# Fitting an antibody to a VapC toxin

The surface this antibody covers is largely helical, with exposed hydrophobic side chains set among charged and polar ones. It belongs to a VapC family toxin of a type II toxin-antitoxin system from Fibrobacter sp. The structures and binding outcomes described here are all computed, not measured.

Target sequence: MATESSQKLKVYAETTFFSYLTGRLTTDRLVTYRQMLTRSWWTNVAPLCEVFVSQHVIAEAKDGDSEQADKRLSSIAGVSELDGFKPEVIELARKLIDGFAVPKTEGADALHIATAAYYGMDVLLTWNCKHMANPFTLPKTKKILEAAGFACPNVTTPERFMEDQENE

Starting antibody Fv: VH: QVQLVQSGAEVKKPGASVKVSCKASGYTFTNYAMNWVRQAPGQGLEWMGNILISLNKTNYNEKFKNRVTMTRDTSTSTVYMELSSLRSEDTAVYYCAREASYSFDYWGQGTLVTVSS VL: DIVMTQSPDSLAVSLGERATINCKSSQSLLDDDDDYIYLTWYQQKPGQPPKLLIYWASRRYSGVPDRFSGSGSGTDFTLTISSLQAEDVAVYYCQNQYAYPLTFGGGTKVEIK

Predicted starting complex, target first:
Amino acid sequence: MATESSQKLKVYAETTFFSYLTGRLTTDRLVTYRQMLTRSWWTNVAPLCEVFVSQHVIAEAKDGDSEQADKRLSSIAGVSELDGFKPEVIELARKLIDGFAVPKTEGADALHIATAAYYGMDVLLTWNCKHMANPFTLPKTKKILEAAGFACPNVTTPERFMEDQENE
Amino acid sequence: QVQLVQSGAEVKKPGASVKVSCKASGYTFTNYAMNWVRQAPGQGLEWMGNILISLNKTNYNEKFKNRVTMTRDTSTSTVYMELSSLRSEDTAVYYCAREASYSFDYWGQGTLVTVSS
Amino acid sequence: DIVMTQSPDSLAVSLGERATINCKSSQSLLDDDDDYIYLTWYQQKPGQPPKLLIYWASRRYSGVPDRFSGSGSGTDFTLTISSLQAEDVAVYYCQNQYAYPLTFGGGTKVEIK
Repeated sequence: MATESSQKLKVYAETTFFSYLTGRLTTDRLVTYRQMLTRSWWTNVAPLCEVFVSQHVIAEAKDGDSEQADKRLSSIAGVSELDGFKPEVIELARKLIDGFAVPKTEGADALHIATAAYYGMDVLLTWNCKHMANPFTLPKTKKILEAAGFACPNVTTPERFMEDQENE
Repeated sequence: QVQLVQSGAEVKKPGASVKVSCKASGYTFTNYAMNWVRQAPGQGLEWMGNILISLNKTNYNEKFKNRVTMTRDTSTSTVYMELSSLRSEDTAVYYCAREASYSFDYWGQGTLVTVSS
Repeated sequence: DIVMTQSPDSLAVSLGERATINCKSSQSLLDDDDDYIYLTWYQQKPGQPPKLLIYWASRRYSGVPDRFSGSGSGTDFTLTISSLQAEDVAVYYCQNQYAYPLTFGGGTKVEIK
């Protein structure tokens, strides 16, 4: 009957995902809604995927309040880690900045995109709509990555990911 | 197919409490919030509060905060709304509504609660 | 609380003509971080629960006919029915989805002239 094991989607989850996953609950409507969706993704979708991080995610997760940093790092424990310091990844991130797909002040965002693309991730999962899941810059991102020989991952939010999954 | 099925109509006296249930099916219950909206006869819609299912976090309209309790049972995919210290002006149709993409995309059939002396 | 004010309270429109419903919020419903406008429109026919029409101010919900469109930004919003059909007779509500409490407008009843 069934003859082929299905390949799981490869998902690179960057730091904003873990921030919403472990952050203190607030009374802010938009923040708590994202917290709900992020927890739902982690519980219900992550087991169906191969989830990855990089040193860049871990470095950002250490920042800020030490209690919250510990929570973020605990949630990352056991997640597969990609080598984001490969020279090819660093150079690809530089191309994204030089091509104005990512502002020069946002080097970490460029590193996330470059890491996901270099390692052939299907999805870059983020809540950063300003610099990553941004419809005005994604065409440039796609163009630069393809010119360098890499497919552009689906840069999306947990909300959009789950909405697409529910509609299939 | 998404479906929200509410408990039946209730007649109550002033000062009593009512507990309305809303059973969800056809979707992943814990991925969404459930809202309660009421509508008095001939009147508009009034948001009462919600529960963010996966967080078990409630947010109440301050108008009802001391009288309303919203709970969920993930084993039966059911949300409950309890309104206490009922008054005649609480006579209304009570709706549960699923929240997706910051909108209420599926609604229960409504539960009429009549409060009369 | 964000106050949602609809106008007119009721309106009568001939079949095939344009119906325009206005909604004002007491605060901006635009989020600067994601650029979404957190305004939602519903249709309610007698004896029925409301139905979702438009979310994020202008995005049509699945299955909603093309004659329904939403527009506006900031605090001023419009629901337009480009060519009114008999089945469009209903009460229409706007709703704030930006901040708690998730308040509704007072409703606009649309009738056939």

Residues are numbered sequentially along each chain, without a standard antibody scheme. Each mutant is compared with the parent sequence, meaning the best design so far.

## Mutant 1

Q: What is the effect of valine in place of light-chain Tyr38 (CDR-L1), together with aspartate in place of light-chain Tyr100 (CDR-L3)?

A: The pair is expected to hurt binding severely and is dropped. In the parent sequence, Tyr38 rests against target Leu30 and Tyr100 against target Arg29. The mutant cannot be placed reliably on the target. Smaller side chains probably leave this patch poorly covered, though either replacement could be responsible.

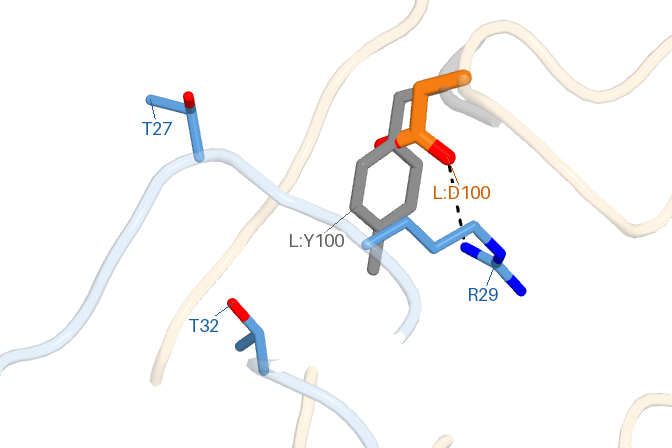
Aspartate in place of light-chain Tyr100 is shown near target Thr27, Arg29 and Thr32, with the old side chain gray, the new one orange and target residues blue. Here and below, any dashes link polar atoms that lie close in one sampled model; a bond that most other predictions lack is treated as absent in the text.

## Mutant 2

Q: What about isoleucine in place of light-chain Tyr55, in the framework?

A: Predicted binding is essentially unchanged, so the parent sequence stays. Tyrosine only grazes target Glu163, and isoleucine makes no lasting contact, which suggests there is little to lose.

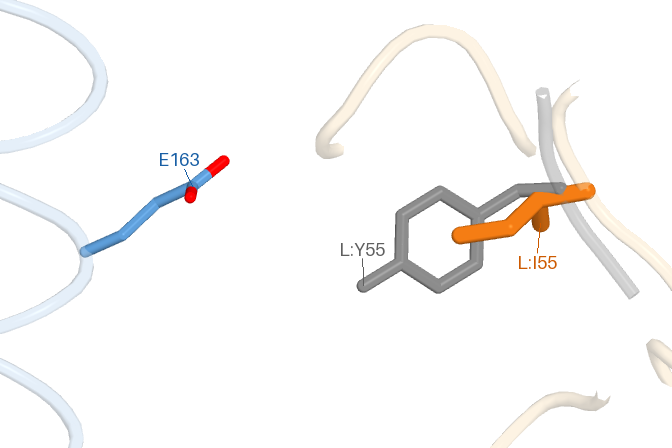
Isoleucine in place of light-chain Tyr55 is shown with target Glu163.

## Mutant 3

Q: How does the antibody fare with glycine in place of heavy-chain Asp105 (CDR-H3) and tyrosine in place of light-chain Arg59 (CDR-L2)?

A: This combination is computed to be favorable and becomes the parent sequence. Neither position holds a contact with the target before or after, so the effect appears indirect. In the heavy chain, Arg98 gains a salt bridge to target Glu166, Tyr32 settles against target Leu37, and the Asn31 backbone hydrogen-bonds to target Ser40, while CDR-H2 gives up some contacts. Removing a nearby negative charge may free Arg98 to face the target, but the two replacements are not tested separately.

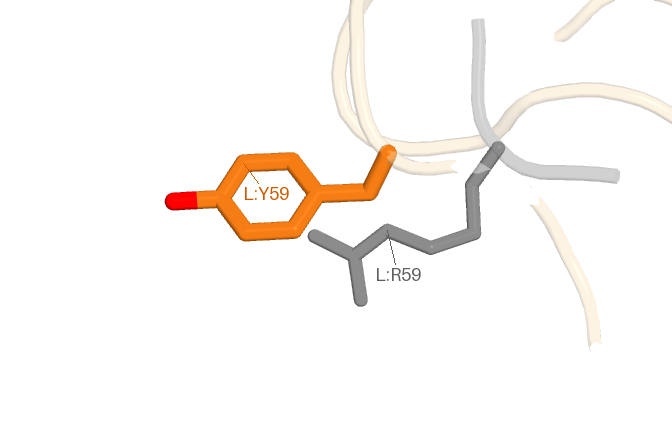
Tyrosine in place of light-chain Arg59 is shown, with no target residue near enough to draw.

## Mutant 4

Q: What follows from isoleucine in place of heavy-chain Leu55 (CDR-H2) and phenylalanine in place of light-chain Tyr55?

A: Together they are expected to hurt, and neither is kept. Isoleucine meets target Leu25, Met36 and Arg39 just as leucine does, and light-chain position 55 stays clear of the target. Elsewhere, heavy-chain Asn31 and Tyr32 lose their hold on target Ser40 and Leu37, although other hydrogen bonds form. The contacts at the replaced positions do not explain the decline.

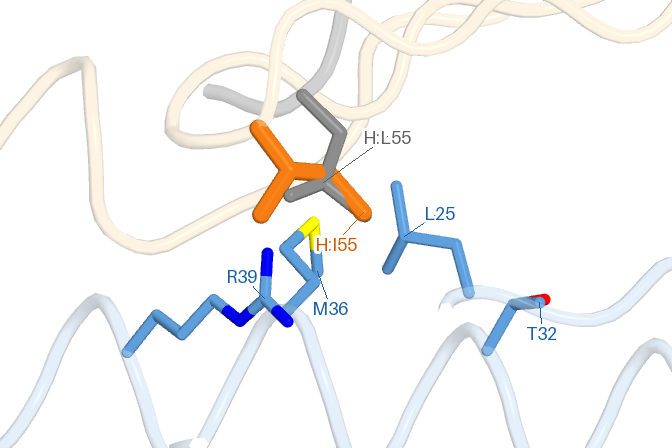
Isoleucine in place of heavy-chain Leu55 is shown with target Leu25, Thr32, Met36 and Arg39.

## Mutant 5

Q: How does asparagine in place of heavy-chain Ser101, in CDR-H3, affect binding?

A: It is computed to be unfavorable, and serine stays. Serine's backbone hydrogen-bonds to target Glu159 and Glu163, and its side chain also bonds to Glu163. Asparagine keeps all but the backbone bond to Glu163. Heavy-chain Tyr32 also leaves target Leu37, and light-chain Asp35 leaves target Lys130, so the larger side chain may nudge the antibody out of position.

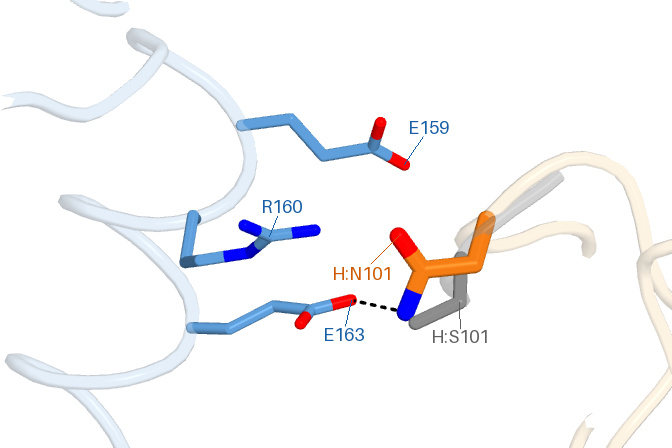
Asparagine in place of heavy-chain Ser101 is shown with target Glu159, Arg160 and Glu163.

## Mutant 6

Q: What happens with tryptophan in place of light-chain Asp32 (CDR-L1) and glutamate in place of light-chain Ala99 (CDR-L3)?

A: These replacements are expected to hurt and are set aside. The Asp32 backbone hydrogen-bonds to target Lys130, whereas tryptophan merely brushes that residue. Glutamate, like alanine, hardly reaches target Arg29 and forms no salt bridge. Several heavy-chain contacts also vanish. The pair seems to add bulk and move a charge without finding partners for either.

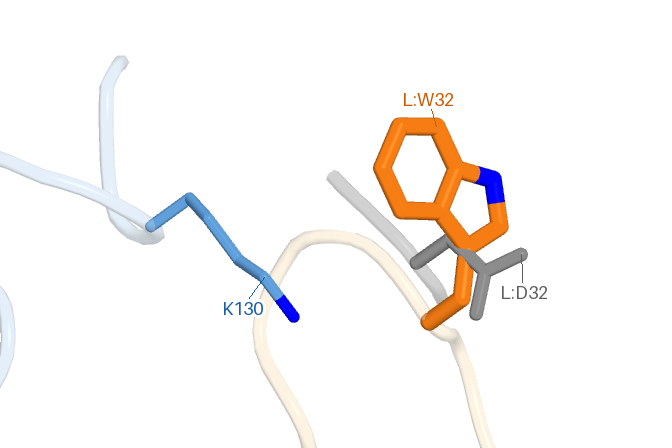
Tryptophan in place of light-chain Asp32 is shown with target Lys130.

## Mutant 7

Q: What does tryptophan in place of heavy-chain Tyr32, in CDR-H1, do?

A: The replacement is expected to help and is carried forward. Tyrosine lies against target Leu37 and Glu166 and hydrogen-bonds to the latter. Tryptophan keeps the Leu37 contact and the hydrogen bond while extending to target Glu159, Met162 and Glu163. Its broader ring probably fills the space between two helical stretches while still offering a hydrogen-bond donor. Heavy-chain Thr30 and Ser54 gain hydrogen bonds too, though a few contacts elsewhere lapse.

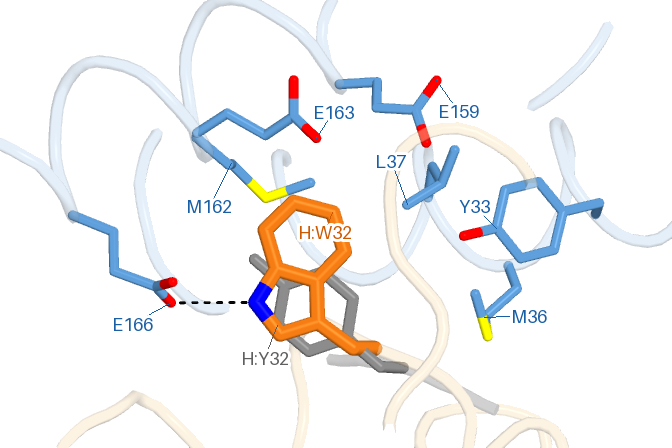
Tryptophan in place of heavy-chain Tyr32 is shown with target residues including Leu37, Glu159, Met162, Glu163 and Glu166.

## Mutant 8

Q: What comes of tryptophan in place of heavy-chain Tyr102 (CDR-H3) and leucine in place of light-chain Asp33 (CDR-L1)?

A: The result is computed to be favorable, and both replacements join the parent sequence. Tyrosine covers target Leu30 and Tyr33, and tryptophan adds Arg34, Leu37, Trp127 and Glu159. Leucine, like the aspartate before it, only skims the target, but nearby light-chain Asp35 gains a salt bridge to target Lys130. A large ring plausibly suits this partly hydrophobic site, although its share of the gain is not isolated.

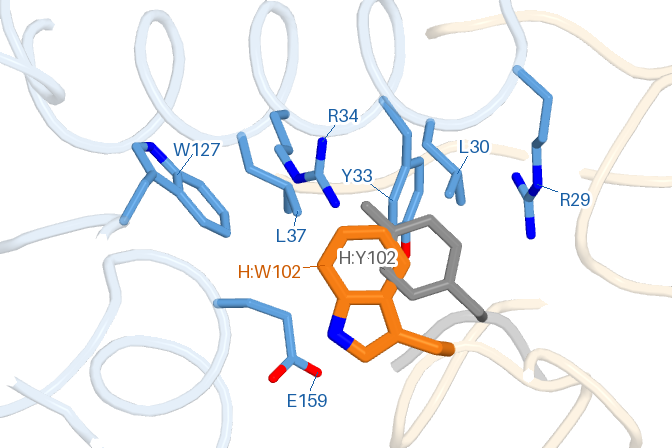
Tryptophan in place of heavy-chain Tyr102 is shown with target residues including Leu30, Tyr33, Arg34, Leu37, Trp127 and Glu159.

## Mutant 9

Q: How do leucine in place of heavy-chain Lys57 (CDR-H2) and glutamate in place of light-chain Asp32 perform?

A: They are computed to be about neutral and are not adopted. Position 57 trades a faint contact with target Thr26 for one with Thr32. Glutamate preserves the backbone hydrogen bond to target Lys130, so this conservative replacement seems to leave the loop's hold intact.

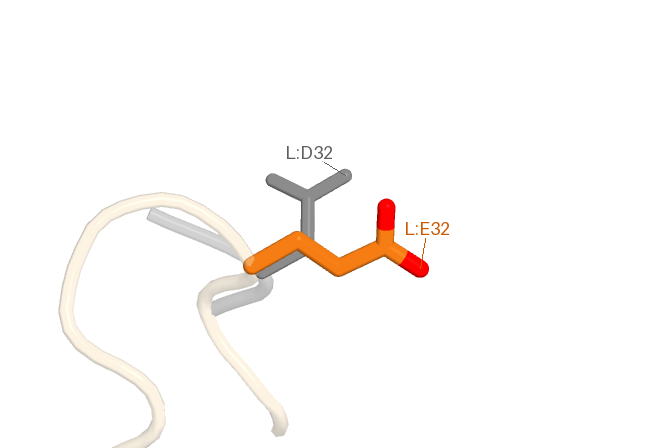
Glutamate in place of light-chain Asp32 is shown, without any target residue close enough to appear.

## Mutant 10

Q: What is the effect of arginine in place of light-chain Tyr98, in CDR-L3?

A: It is expected neither to help nor to hurt, so tyrosine remains. Arginine retains tyrosine's contact with target Leu30 and adds a salt bridge to target Asp28. An exposed ion pair competes with water, and this one may only make up for the lost ring.

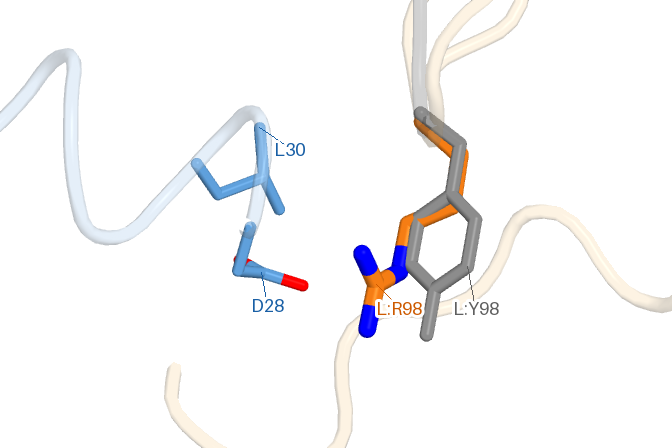
Arginine in place of light-chain Tyr98 is shown with target Asp28 and Leu30.

## Mutant 11

Q: What about tryptophan in place of light-chain Tyr100 and glutamate in place of light-chain Leu102, both in CDR-L3?

A: This mutant is computed to be unfavorable and is discarded. Both original residues lie against target Arg29. Tryptophan additionally reaches target Thr27 and Thr32, and glutamate forms a salt bridge with Arg29. However, heavy-chain Tyr27 loses target Glu166, heavy-chain Trp102 loses target Trp127, and light-chain Asp35 loses its salt bridge to target Lys130. The local gains may come at the price of a poorer overall fit.

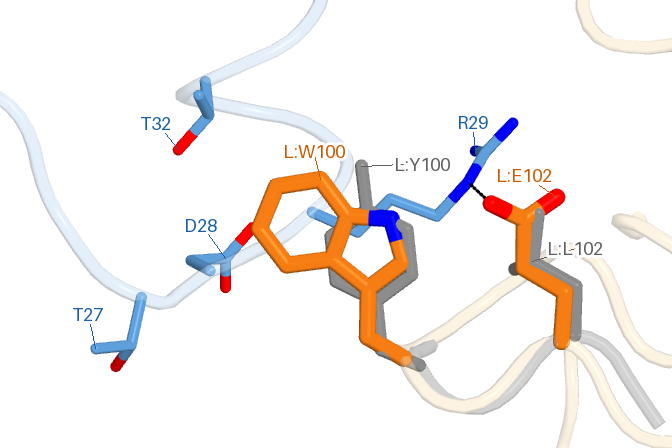
Tryptophan in place of light-chain Tyr100 and glutamate in place of light-chain Leu102 are shown with target Thr27, Asp28, Arg29 and Thr32.

## Mutant 12

Q: How does the antibody respond to lysine in place of heavy-chain Tyr27, in CDR-H1?

A: Little change in binding is expected, and the parent sequence stands. Tyrosine leans on target Glu166, but lysine makes no stable contact despite its opposite charge. Heavy-chain Val2 and Thr28 engage Glu166 while heavy-chain Trp32 releases it, so gains and losses apparently cancel.

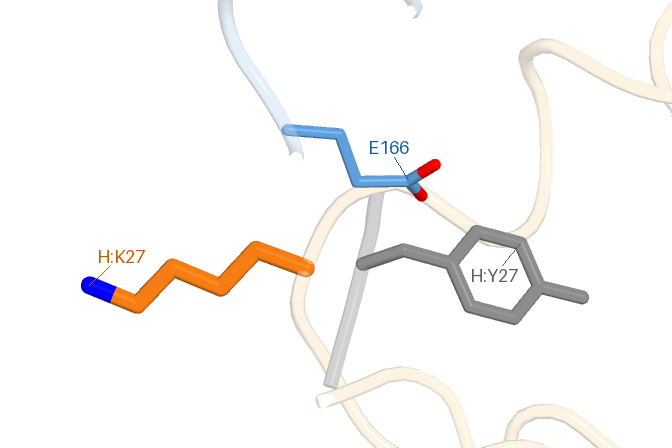
Lysine in place of heavy-chain Tyr27 is shown with target Glu166.

## Mutant 13

Q: What happens with methionine in place of heavy-chain Glu99 and asparagine in place of heavy-chain Ala100, both in CDR-H3?

A: The pair is computed to be strongly unfavorable and is not kept. Methionine maintains glutamate's contact with target Tyr33 and adds a backbone hydrogen bond. Alanine grazes target Glu163, and asparagine grazes Tyr33 and Glu159 as well. Further along the loop, Ser101 loses its backbone bond to target Glu163 and Trp102 loses target Leu30. A distorted CDR-H3 is plausible, but the contacts alone do not account for so large a drop.

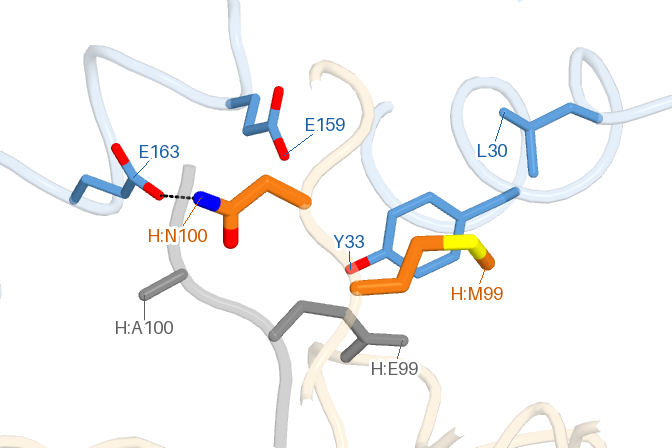
Methionine in place of heavy-chain Glu99 and asparagine in place of heavy-chain Ala100 are shown with target Leu30, Tyr33, Glu159 and Glu163.

## Mutant 14

Q: What follows from threonine in place of light-chain Tyr55 and arginine in place of light-chain Leu102?

A: The combination is expected to hurt badly and is left behind. In the parent sequence, Tyr55 has no lasting target contact, while Leu102 sits against target Arg29. No dependable binding arrangement emerges for the mutant. Charge at position 102 may disturb that packing, especially a positive charge facing another arginine, though threonine could contribute.

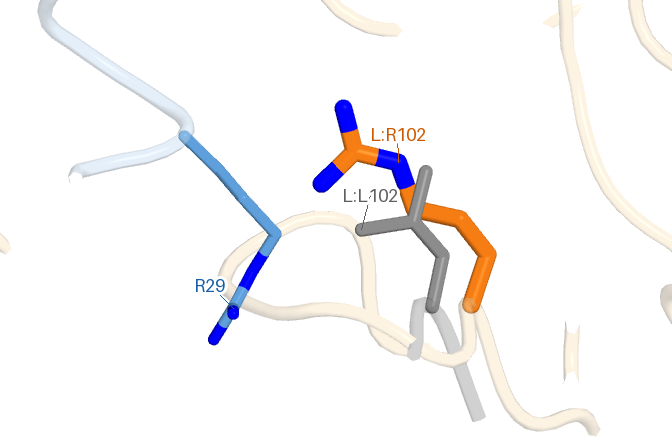
Arginine in place of light-chain Leu102 is shown with target Arg29.

## The resulting design

Mutant 8 is the best overall, with a confidently modelled interface and far better predicted binding than the starting antibody. It carries heavy-chain Trp32, Trp102 and Gly105, and light-chain Leu33 and Tyr59.

Final antibody Fv: VH: QVQLVQSGAEVKKPGASVKVSCKASGYTFTNWAMNWVRQAPGQGLEWMGNILISLNKTNYNEKFKNRVTMTRDTSTSTVYMELSSLRSEDTAVYYCAREASWSFGYWGQGTLVTVSS VL: DIVMTQSPDSLAVSLGERATINCKSSQSLLDDLDDYIYLTWYQQKPGQPPKLLIYWASYRYSGVPDRFSGSGSGTDFTLTISSLQAEDVAVYYCQNQYAYPLTFGGGTKVEIK

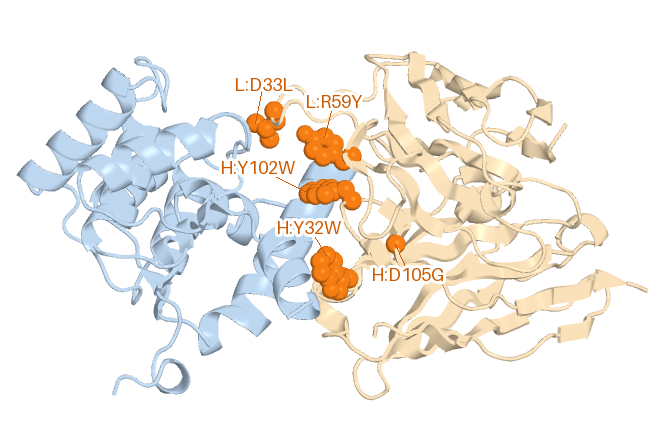
The final complex is shown with the target pale blue, the antibody pale orange and the side chains that differ from the start as orange spheres.

## What this target wants

The predictions favor large aromatic rings at heavy-chain positions 32 and 102. Tryptophans there flank target Leu37 and Glu159, with the first reaching Met162 and the second Leu30, Tyr33 and Trp127. Heavy-chain Ala33, Leu52 and Leu55 supply nonpolar cover for target Met36.

Polar partners surround this core. Heavy-chain Thr30, Asn31 and Ser54 hydrogen-bond to target Ser40 or Asn44, a small Ser101 suits target Glu163, and Arg98 pairs with target Glu166. Light-chain Asp31, Asp34 and Asp35 answer the positive charges of target Arg34 and Lys130.

The models also favor keeping light-chain Tyr38 against target Leu30, and light-chain Gln97, Tyr100 and Leu102 around target Arg29. They argue against shrinking both of those tyrosines, placing charge at light-chain position 102, or altering heavy-chain Glu99 and Ala100 together, although each warning comes from paired replacements. An extra ring or salt bridge is no assurance of better predicted binding, particularly if established contacts give way.